# Designing a minibinder for a Treponema MerR-family regulator

Our target is a MerR-family transcriptional regulator from Treponema, possibly just one domain of it.

Target sequence: MEKNYYNINELAVISGFTTRSLRNFISMGHLKGEKIDGIWQFTPEEIGAFLSNPNVVPGIKSKANAVVYDFMADTEKKTNRICSILDFVMEDDEAGELSEYFCNAMNNCADAVLKYEKHGKNTRIIISGPEDFVMDSINGWYKKE

Starting binder: QEELRQLKQELKKIRNIIAILLSEFVNSGNPEEKKKALKAIIKLGKEFIKIREEYEKVKKEAEKQQ

Backbone model:
């Protein structure tokens, strides 16, 4: 295992939380690390424990819903856009193919957001962006069957 | 410039992959799958930061040429 330590800005990239939220998690005892010369440092093990913490996990899961809420809250769109929630019932290997497909599709549009959730056999894709991109991405998945 | 656009697009791609892996990590009941996902998340986090540093370097050079 490498001897890499992560600072709070790097953990923000990994977790999707702001540095303010991460400092709050430290204060609450949910994120463990060591402060050296005023700089928080975290090991991979501490990061894993943080991301598995029952008090943290709900915040991680709720971030996918923000895409839908932001789409609905934007009432001044300048062009046609689609936000699609696709729920599939599938096994883990097929879910892996689905996520890989949509992740690769994102290369075709910088102005799009993709979120992925899995709960047992239920796999959810949320894809939001320009209407042609979203339609082409969804159609491409079904064309591959 | 085209190089800045490509770097920013790659940053967005990596962040999306990290988010996918993070969802798999938190929802998996299999310790070996969680371990693999965490390892991948950490590796991609390092890659993200490396590309972000390149993005800032190219952006700074482009500002000197205006």
């Amino acid at each position: 295992m490498e001897k890499n330590y992560y600072n709070i800005n790097e953990l923000a990239v990994i977790s999707g939380f702001t540095t303010r939220s991460l400092r709050n998690f430290i204060s609450m005892g949910h994120l463990k690390g060591e402060k050296i010369d005023g700089i928080w440092q975290f090991t991979p093990e501490e990061i894993g424990a943080f991301l598995s913490n029952p008090n943290v996990v709900p915040g991680i899961k709720s971030k996918a819903n923000a895409v839908v809420y932001d789409f609905m809250a934007d009432t001044e769109k300048k062009t046609n856009r689609i936000c699609s929630i696709l729920d599939f019932v599938m096994e883990d290997d097929e879910a892996g193919e689905l996520s890989e497909y949509f992740c690769n599709a994102m290369n075709n549009c910088a102005d799009a957001v993709l979120k992925y959730e899995k709960h047992g056999k239920n796999t959810r894709i949320i894809i939001s962006g320009p209407e042609d991109f979203v339609m082409d991405s969804i159609n491409g998945w079904y064309k591959k069957e | 410039q085209e190089e800045l656009r490509q770097l920013k697009q790659e940053l967005k791609k990596i962040r999306n992959i990290i988010a996918i892996l993070l969802s798999e990590f938190v929802n998996s009941g299999n310790p070996e799958e969680k371990k693999k996902a965490l390892k991948a998340i950490i590796k991609l986090g390092k890659e993200f930061i490396k590309i972000r540093e390149e993005y800032e370097k190219v952006k700074k050079e482009a500002e000197k040429q205006q």

Every structure and binding outcome we discuss is a computer prediction, not a measurement.

## 1. Binder position 38

We begin with leucine 38 to phenylalanine, in the binder's second helix, where the leucine rests on target Gly48. With this replacement, the binder is predicted to bind about as well as the starting design, which remains our reference, the best so far. The ring also reaches target Pro44, Ile47 and Leu51, but losses elsewhere may cancel that gain.

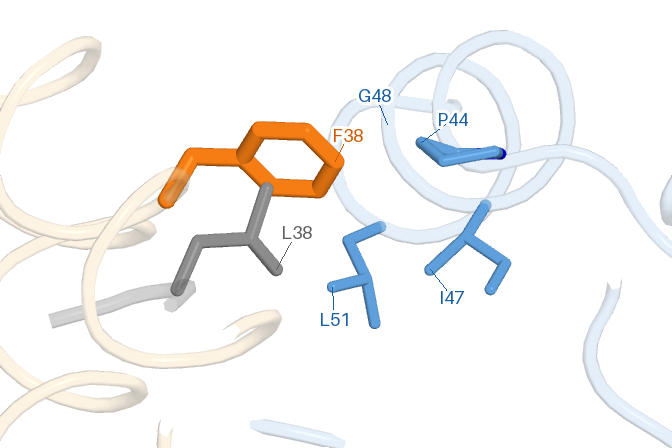
Leucine 38 to phenylalanine beside target Pro44, Ile47, Gly48 and Leu51, with the old side chain gray, the new one orange and target residues blue. The close-ups each come from a single predicted structure, whose polar contacts are dashed; the text follows the consensus of the predictions, so the two can differ.

## 2. Binder positions 34 and 48

Next come lysine 34 to asparagine and phenylalanine 48 to isoleucine. The lysine grazes target Ser52, and the ring lies against target Val13. The pair is predicted to underperform the reference, so we leave it. Asn34 finds no lasting partner, while Ile48 still meets Val13. Either could be responsible.

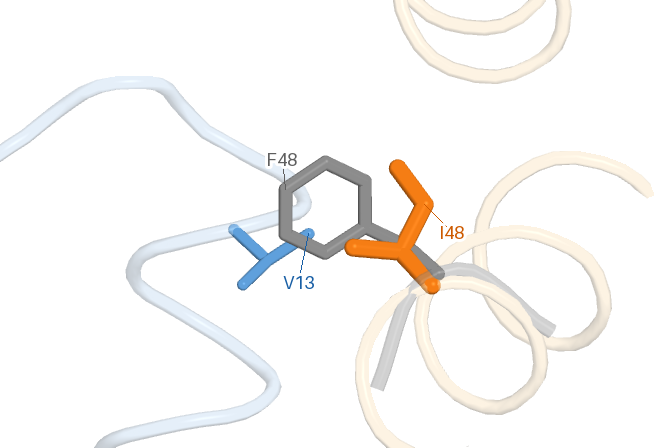
Phenylalanine 48 to isoleucine, with target Val13.

## 3. Binder position 33

Now consider glutamate 33 to aspartate. The glutamate sits near another negative charge, target Asp92. This variant is expected to bind as strongly as the reference, which stays. The shorter side chain makes no stable contact, so that repulsion probably costs little.

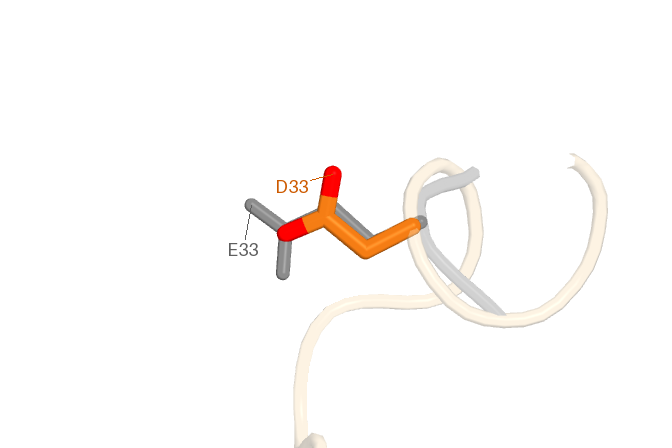
Glutamate 33 to aspartate, with the old binder overlaid on the new pose and no target residue near enough to draw.

## 4. Binder positions 16, 27 and 48

Here we have asparagine 16 to phenylalanine, asparagine 27 to aspartate and phenylalanine 48 to tyrosine. Asn16 brushes target Met106 and Leu114. Asn27 hydrogen-bonds to target Lys61 and the Lys118 backbone, also touching His119, and Phe48 covers target Val13.

With all three in place, predicted binding is about the same, and we keep the reference. Phe16 settles against target Cys103, Leu114 and Tyr116, Asp27 forms a salt bridge with Lys61, and Tyr48 stays on Val13. Binder Ser23 and Glu24 lose contacts with Tyr116, so gains and losses may balance.

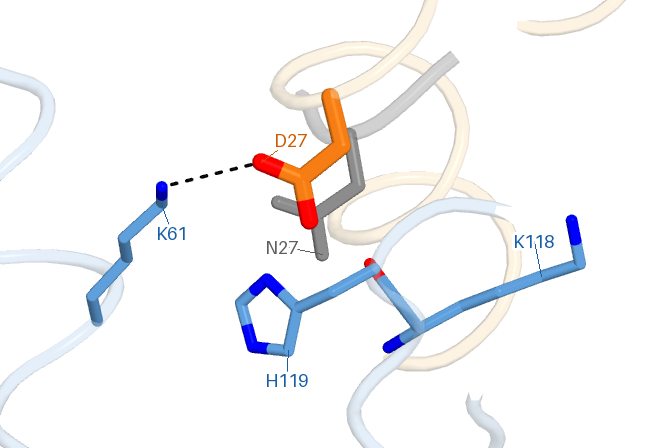
Asparagine 27 to aspartate, with target Lys61, Lys118 and His119.

## 5. Binder positions 13, 26 and 49

Take lysine 13 to alanine, valine 26 to asparagine and isoleucine 49 to glutamate. The lysine skims target Asn107, the valine meets target Ile60 and Lys61, and the isoleucine leans on target Glu10.

The set falls far below the reference in the prediction and is dropped. No reliable bound arrangement emerges. A polar group beside Ile60, or an acid beside Glu10, could be costly, but we cannot separate the causes.

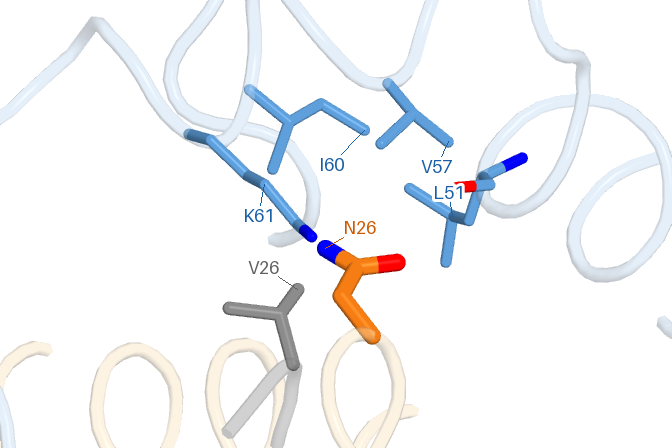
Valine 26 to asparagine, with target Leu51, Val57, Ile60 and Lys61.

## 6. Binder position 25

In the first helix, we try phenylalanine 25 to serine. The ring spans target Gly48, Leu51 and Ser52. This variant is expected to bind less strongly, and the reference stands. Serine holds none of those contacts, presumably because it is too small and polar to cover the patch.

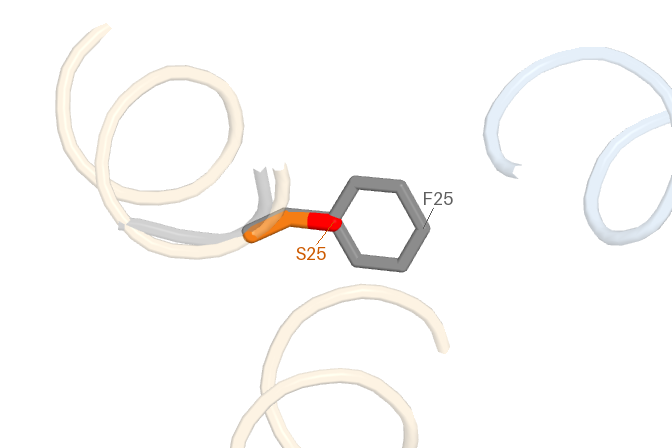
Phenylalanine 25 to serine, with the old binder overlaid on the new pose and no target residue near enough to draw.

## 7. Binder position 48

What about phenylalanine 48 to methionine, at the contact with target Val13? With methionine there, the binder is predicted to bind worse, so phenylalanine stays. Val13 is still touched, but binder Leu22 loses target Ile60 and binder Lys12 loses a hydrogen bond. A rigid ring may seat the binder better than a flexible chain.

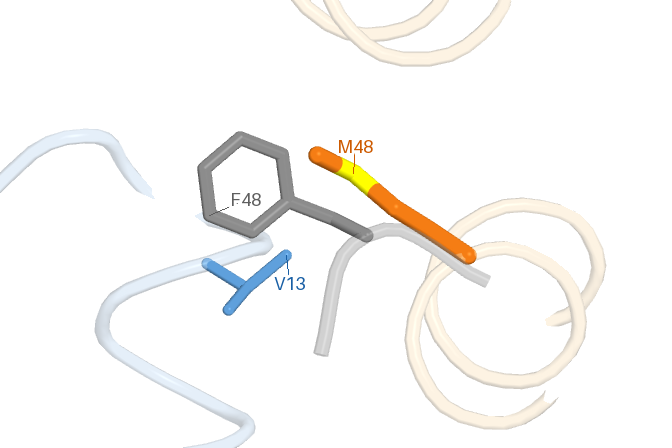
Phenylalanine 48 to methionine, with target Val13.

## 8. Binder positions 25, 41 and 45

This variant combines phenylalanine 25 to leucine, isoleucine 41 to valine and glycine 45 to leucine. Phe25 covers target Gly48, Leu51 and Ser52, while Ile41 presses on target Ile14 and Gly45 just reaches it.

The combination is predicted to trail the reference and is set aside. Leu45 contacts target Tyr6, Glu10 and Ile14, and Val41 keeps Ile14, but Leu25 retains only Leu51. Shrinking position 25 may again matter, though it is not isolated here.

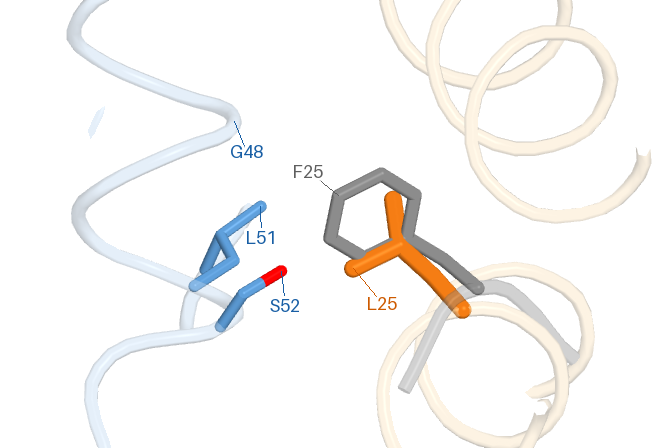
Phenylalanine 25 to leucine, with target Gly48, Leu51 and Ser52.

## 9. Binder position 38

We return to the leucine over target Gly48, with leucine 38 to valine. Binding is expected to weaken, so the reference is unchanged. Valine still touches Gly48, and the contacts offer no explanation. Since phenylalanine is tolerated, valine's smaller size or lower helix propensity may be the cause.

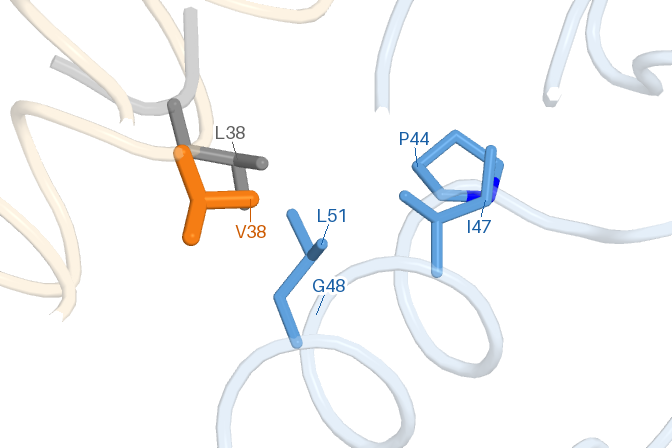
Leucine 38 to valine, with target Pro44, Ile47, Gly48 and Leu51.

## 10. Binder positions 19 and 49

Next are alanine 19 to serine and isoleucine 49 to tyrosine. The alanine has no regular partner, and the isoleucine touches target Glu10. With both in place, the binder is predicted to bind much as before, and neither is kept. Ser19 grazes target Lys115 and Tyr49 adds target Asn9, apparently for little net benefit.

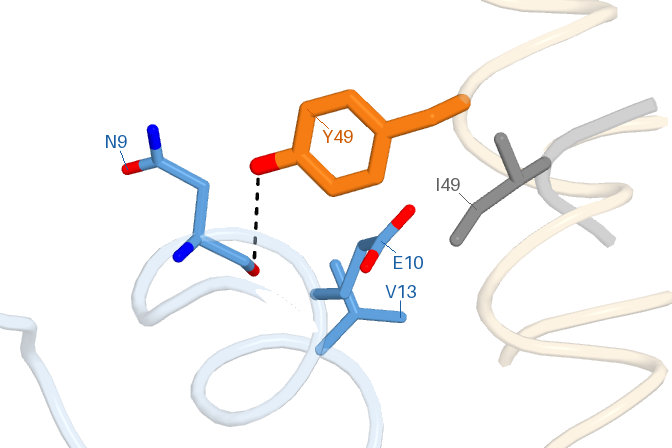
Isoleucine 49 to tyrosine, with target Asn9, Glu10 and Val13.

## 11. Binder position 22

Now take leucine 22 to phenylalanine. The leucine nestles among target Ser15, Leu51 and Ile60. This variant ranks far below the reference in predicted binding, and we discard it. The complex cannot be modelled with confidence, which suggests that the site is too snug for a ring.

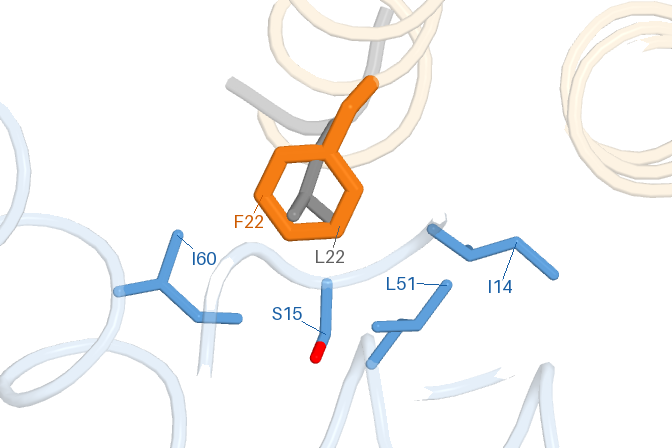
Leucine 22 to phenylalanine, with target Ile14, Ser15, Leu51 and Ile60.

## 12. Binder positions 9, 38 and 52

Here are glutamine 9 to threonine, leucine 38 to histidine and arginine 52 to phenylalanine. Gln9 and Arg52 lightly touch target Asn107 and Val13 respectively, and Leu38 sits on target Gly48.

The variant is expected to bind far less strongly and goes no further. We get no dependable picture of the complex. Polar histidine may suit this nonpolar patch poorly, but the other replacements could contribute.

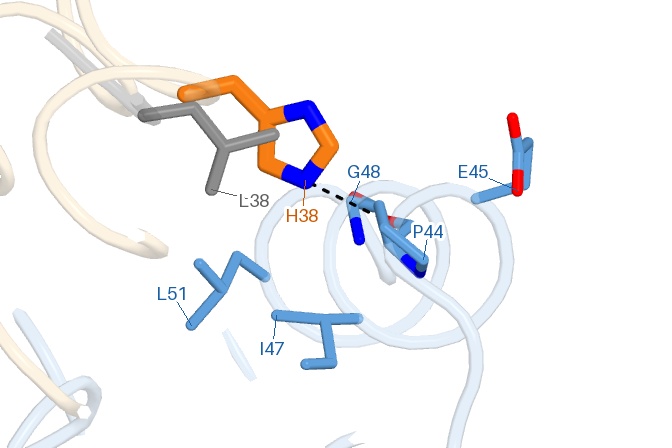
Leucine 38 to histidine, with target Pro44, Glu45, Ile47, Gly48 and Leu51.

## 13. Binder positions 18 and 46

Consider isoleucine 18 to tyrosine with lysine 46 to glutamate. Ile18 lies against target Ile14, while Lys46 rests on target Tyr6 and forms a salt bridge with target Glu2.

With these replacements, predicted binding is worse, and the reference holds. Tyr18 leaves Ile14 and only brushes target Val13. Glu46 hydrogen-bonds to Tyr6 but gives up the salt bridge. Either loss could explain the drop.

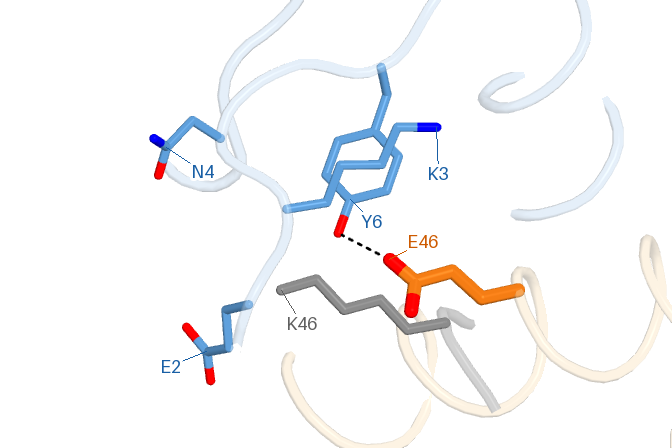
Lysine 46 to glutamate, with target Glu2, Lys3, Asn4 and Tyr6.

## 14. Binder positions 13 and 49

We move to lysine 13 to glutamine and isoleucine 49 to methionine. The lysine skims target Asn107, and the isoleucine leans on target Glu10.

The pair is predicted to outperform the reference and becomes the new one. Gln13 hydrogen-bonds to Asn107, while Met49 keeps Glu10. The pairing of two amides is an appealing explanation, though methionine may share the credit.

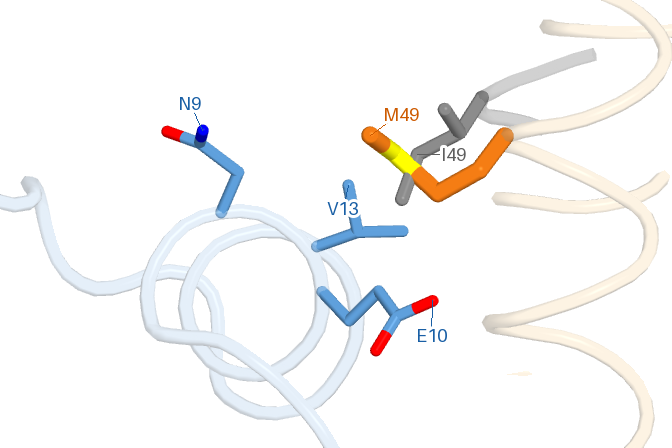
Isoleucine 49 to methionine, with target Asn9, Glu10 and Val13.

## 15. Binder positions 16, 20 and 42

Onto that design go asparagine 16 to phenylalanine, isoleucine 20 to valine and isoleucine 42 to leucine. Asn16 grazes target Cys103 and Met106. Ile20 meets target Ser99, Cys103 and Tyr116, and Ile42 meets target Tyr6, Pro44 and Ile47.

This variant is expected to bind more strongly and takes over as the reference. Phe16 lies against Cys103, Leu114 and Tyr116 of the target, Val20 keeps only Tyr116, and Leu42 preserves its partners. Burying the ring may help, but it brings no net gain in variant 4, so its companions may matter too.

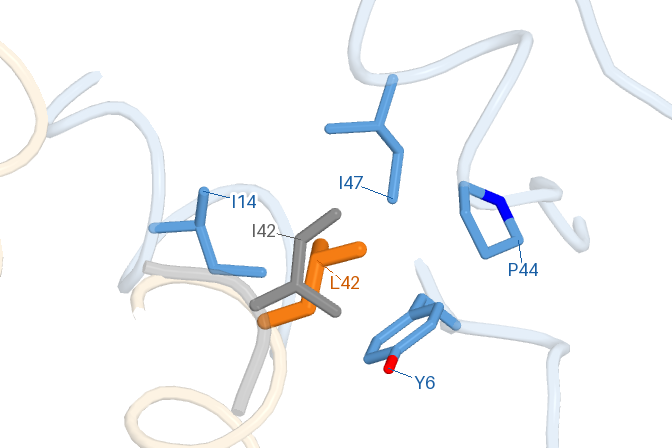
Isoleucine 42 to leucine, with target Tyr6, Ile14, Pro44 and Ile47.

## 16. Binder position 27

Now we try asparagine 27 to aspartate alone. The asparagine hydrogen-bonds to target Lys61 and the Lys118 backbone. With aspartate in place, the binder is predicted to bind better, and this becomes our reference.

Asp27 forms a salt bridge with target Lys118, touches His119 and hydrogen-bonds to the Gly120 backbone. Negative charge plausibly suits this lysine-rich spot. In variant 4 it pairs with Lys61 instead, so the benefit may depend on its surroundings.

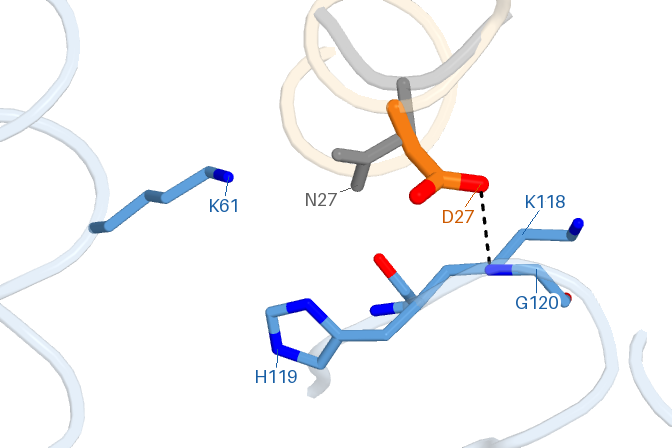
Asparagine 27 to aspartate, with target Lys61, Lys118, His119 and Gly120.

## 17. Binder positions 17 and 32

Consider isoleucine 17 to arginine and glutamate 32 to arginine. Ile17 touches target Cys103, while Glu32 has no consistent partner. The pair is predicted to match the reference, which we retain. Arg17 keeps Cys103 and adds a salt bridge with target Glu100, and Arg32 remains unengaged. The bridge may earn little because water competes for both charges.

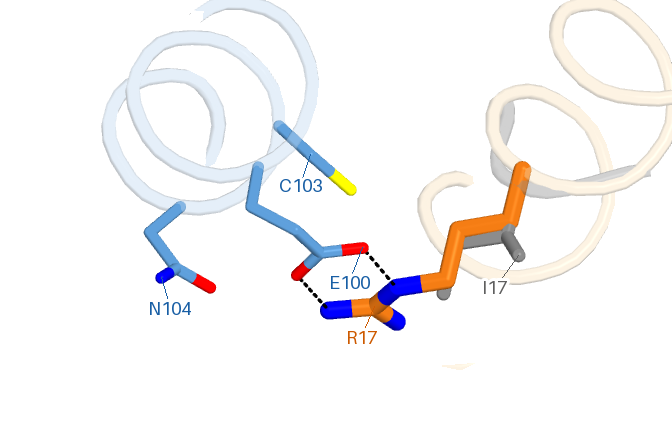
Isoleucine 17 to arginine, with target Glu100, Cys103 and Asn104.

## What this target wants

The best design is variant 16, carrying Gln13, Phe16, Val20, Asp27, Leu42 and Met49. Its interface is confidently modelled, and it is predicted to bind far better than the start.

Final binder: QEELRQLKQELKQIRFIIAVLLSEFVDSGNPEEKKKALKAILKLGKEFMKIREEYEKVKKEAEKQQ

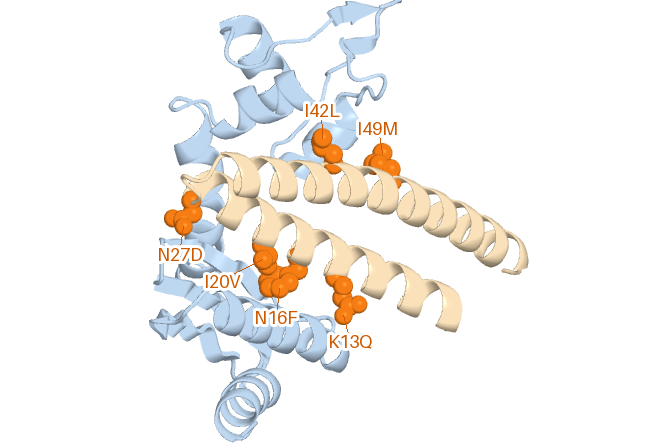
The final complex, with the target pale blue, the binder pale orange and side chains that differ from the start as orange spheres.

The predictions favor a fitted, nonpolar core on the binder: leucine at 22 between target Leu51 and Ile60, a broad ring at 25 over target Gly48, leucine or phenylalanine at 38, and a ring at 48 on target Val13. Binder Ile18, Val26, Ile41 and Leu42 complete that surface. Binder Phe16 and Val20 cover target Tyr116, though their individual contributions are unresolved.

Around the core, the predictions favor aspartate at 27 near target Lys118, the only replacement predicted to help on its own. With less certainty, they support glutamine at 13 facing target Asn107, methionine at 49, and lysine at 46 near the target's glutamates.

They argue against a ring at 22, smaller side chains at 25 or 38, and giving up the ring at 48. Polar residues at 26 or 38 and an acid at 49 are suspect, but appear only in combinations. Extra contacts alone do not reliably improve predicted binding.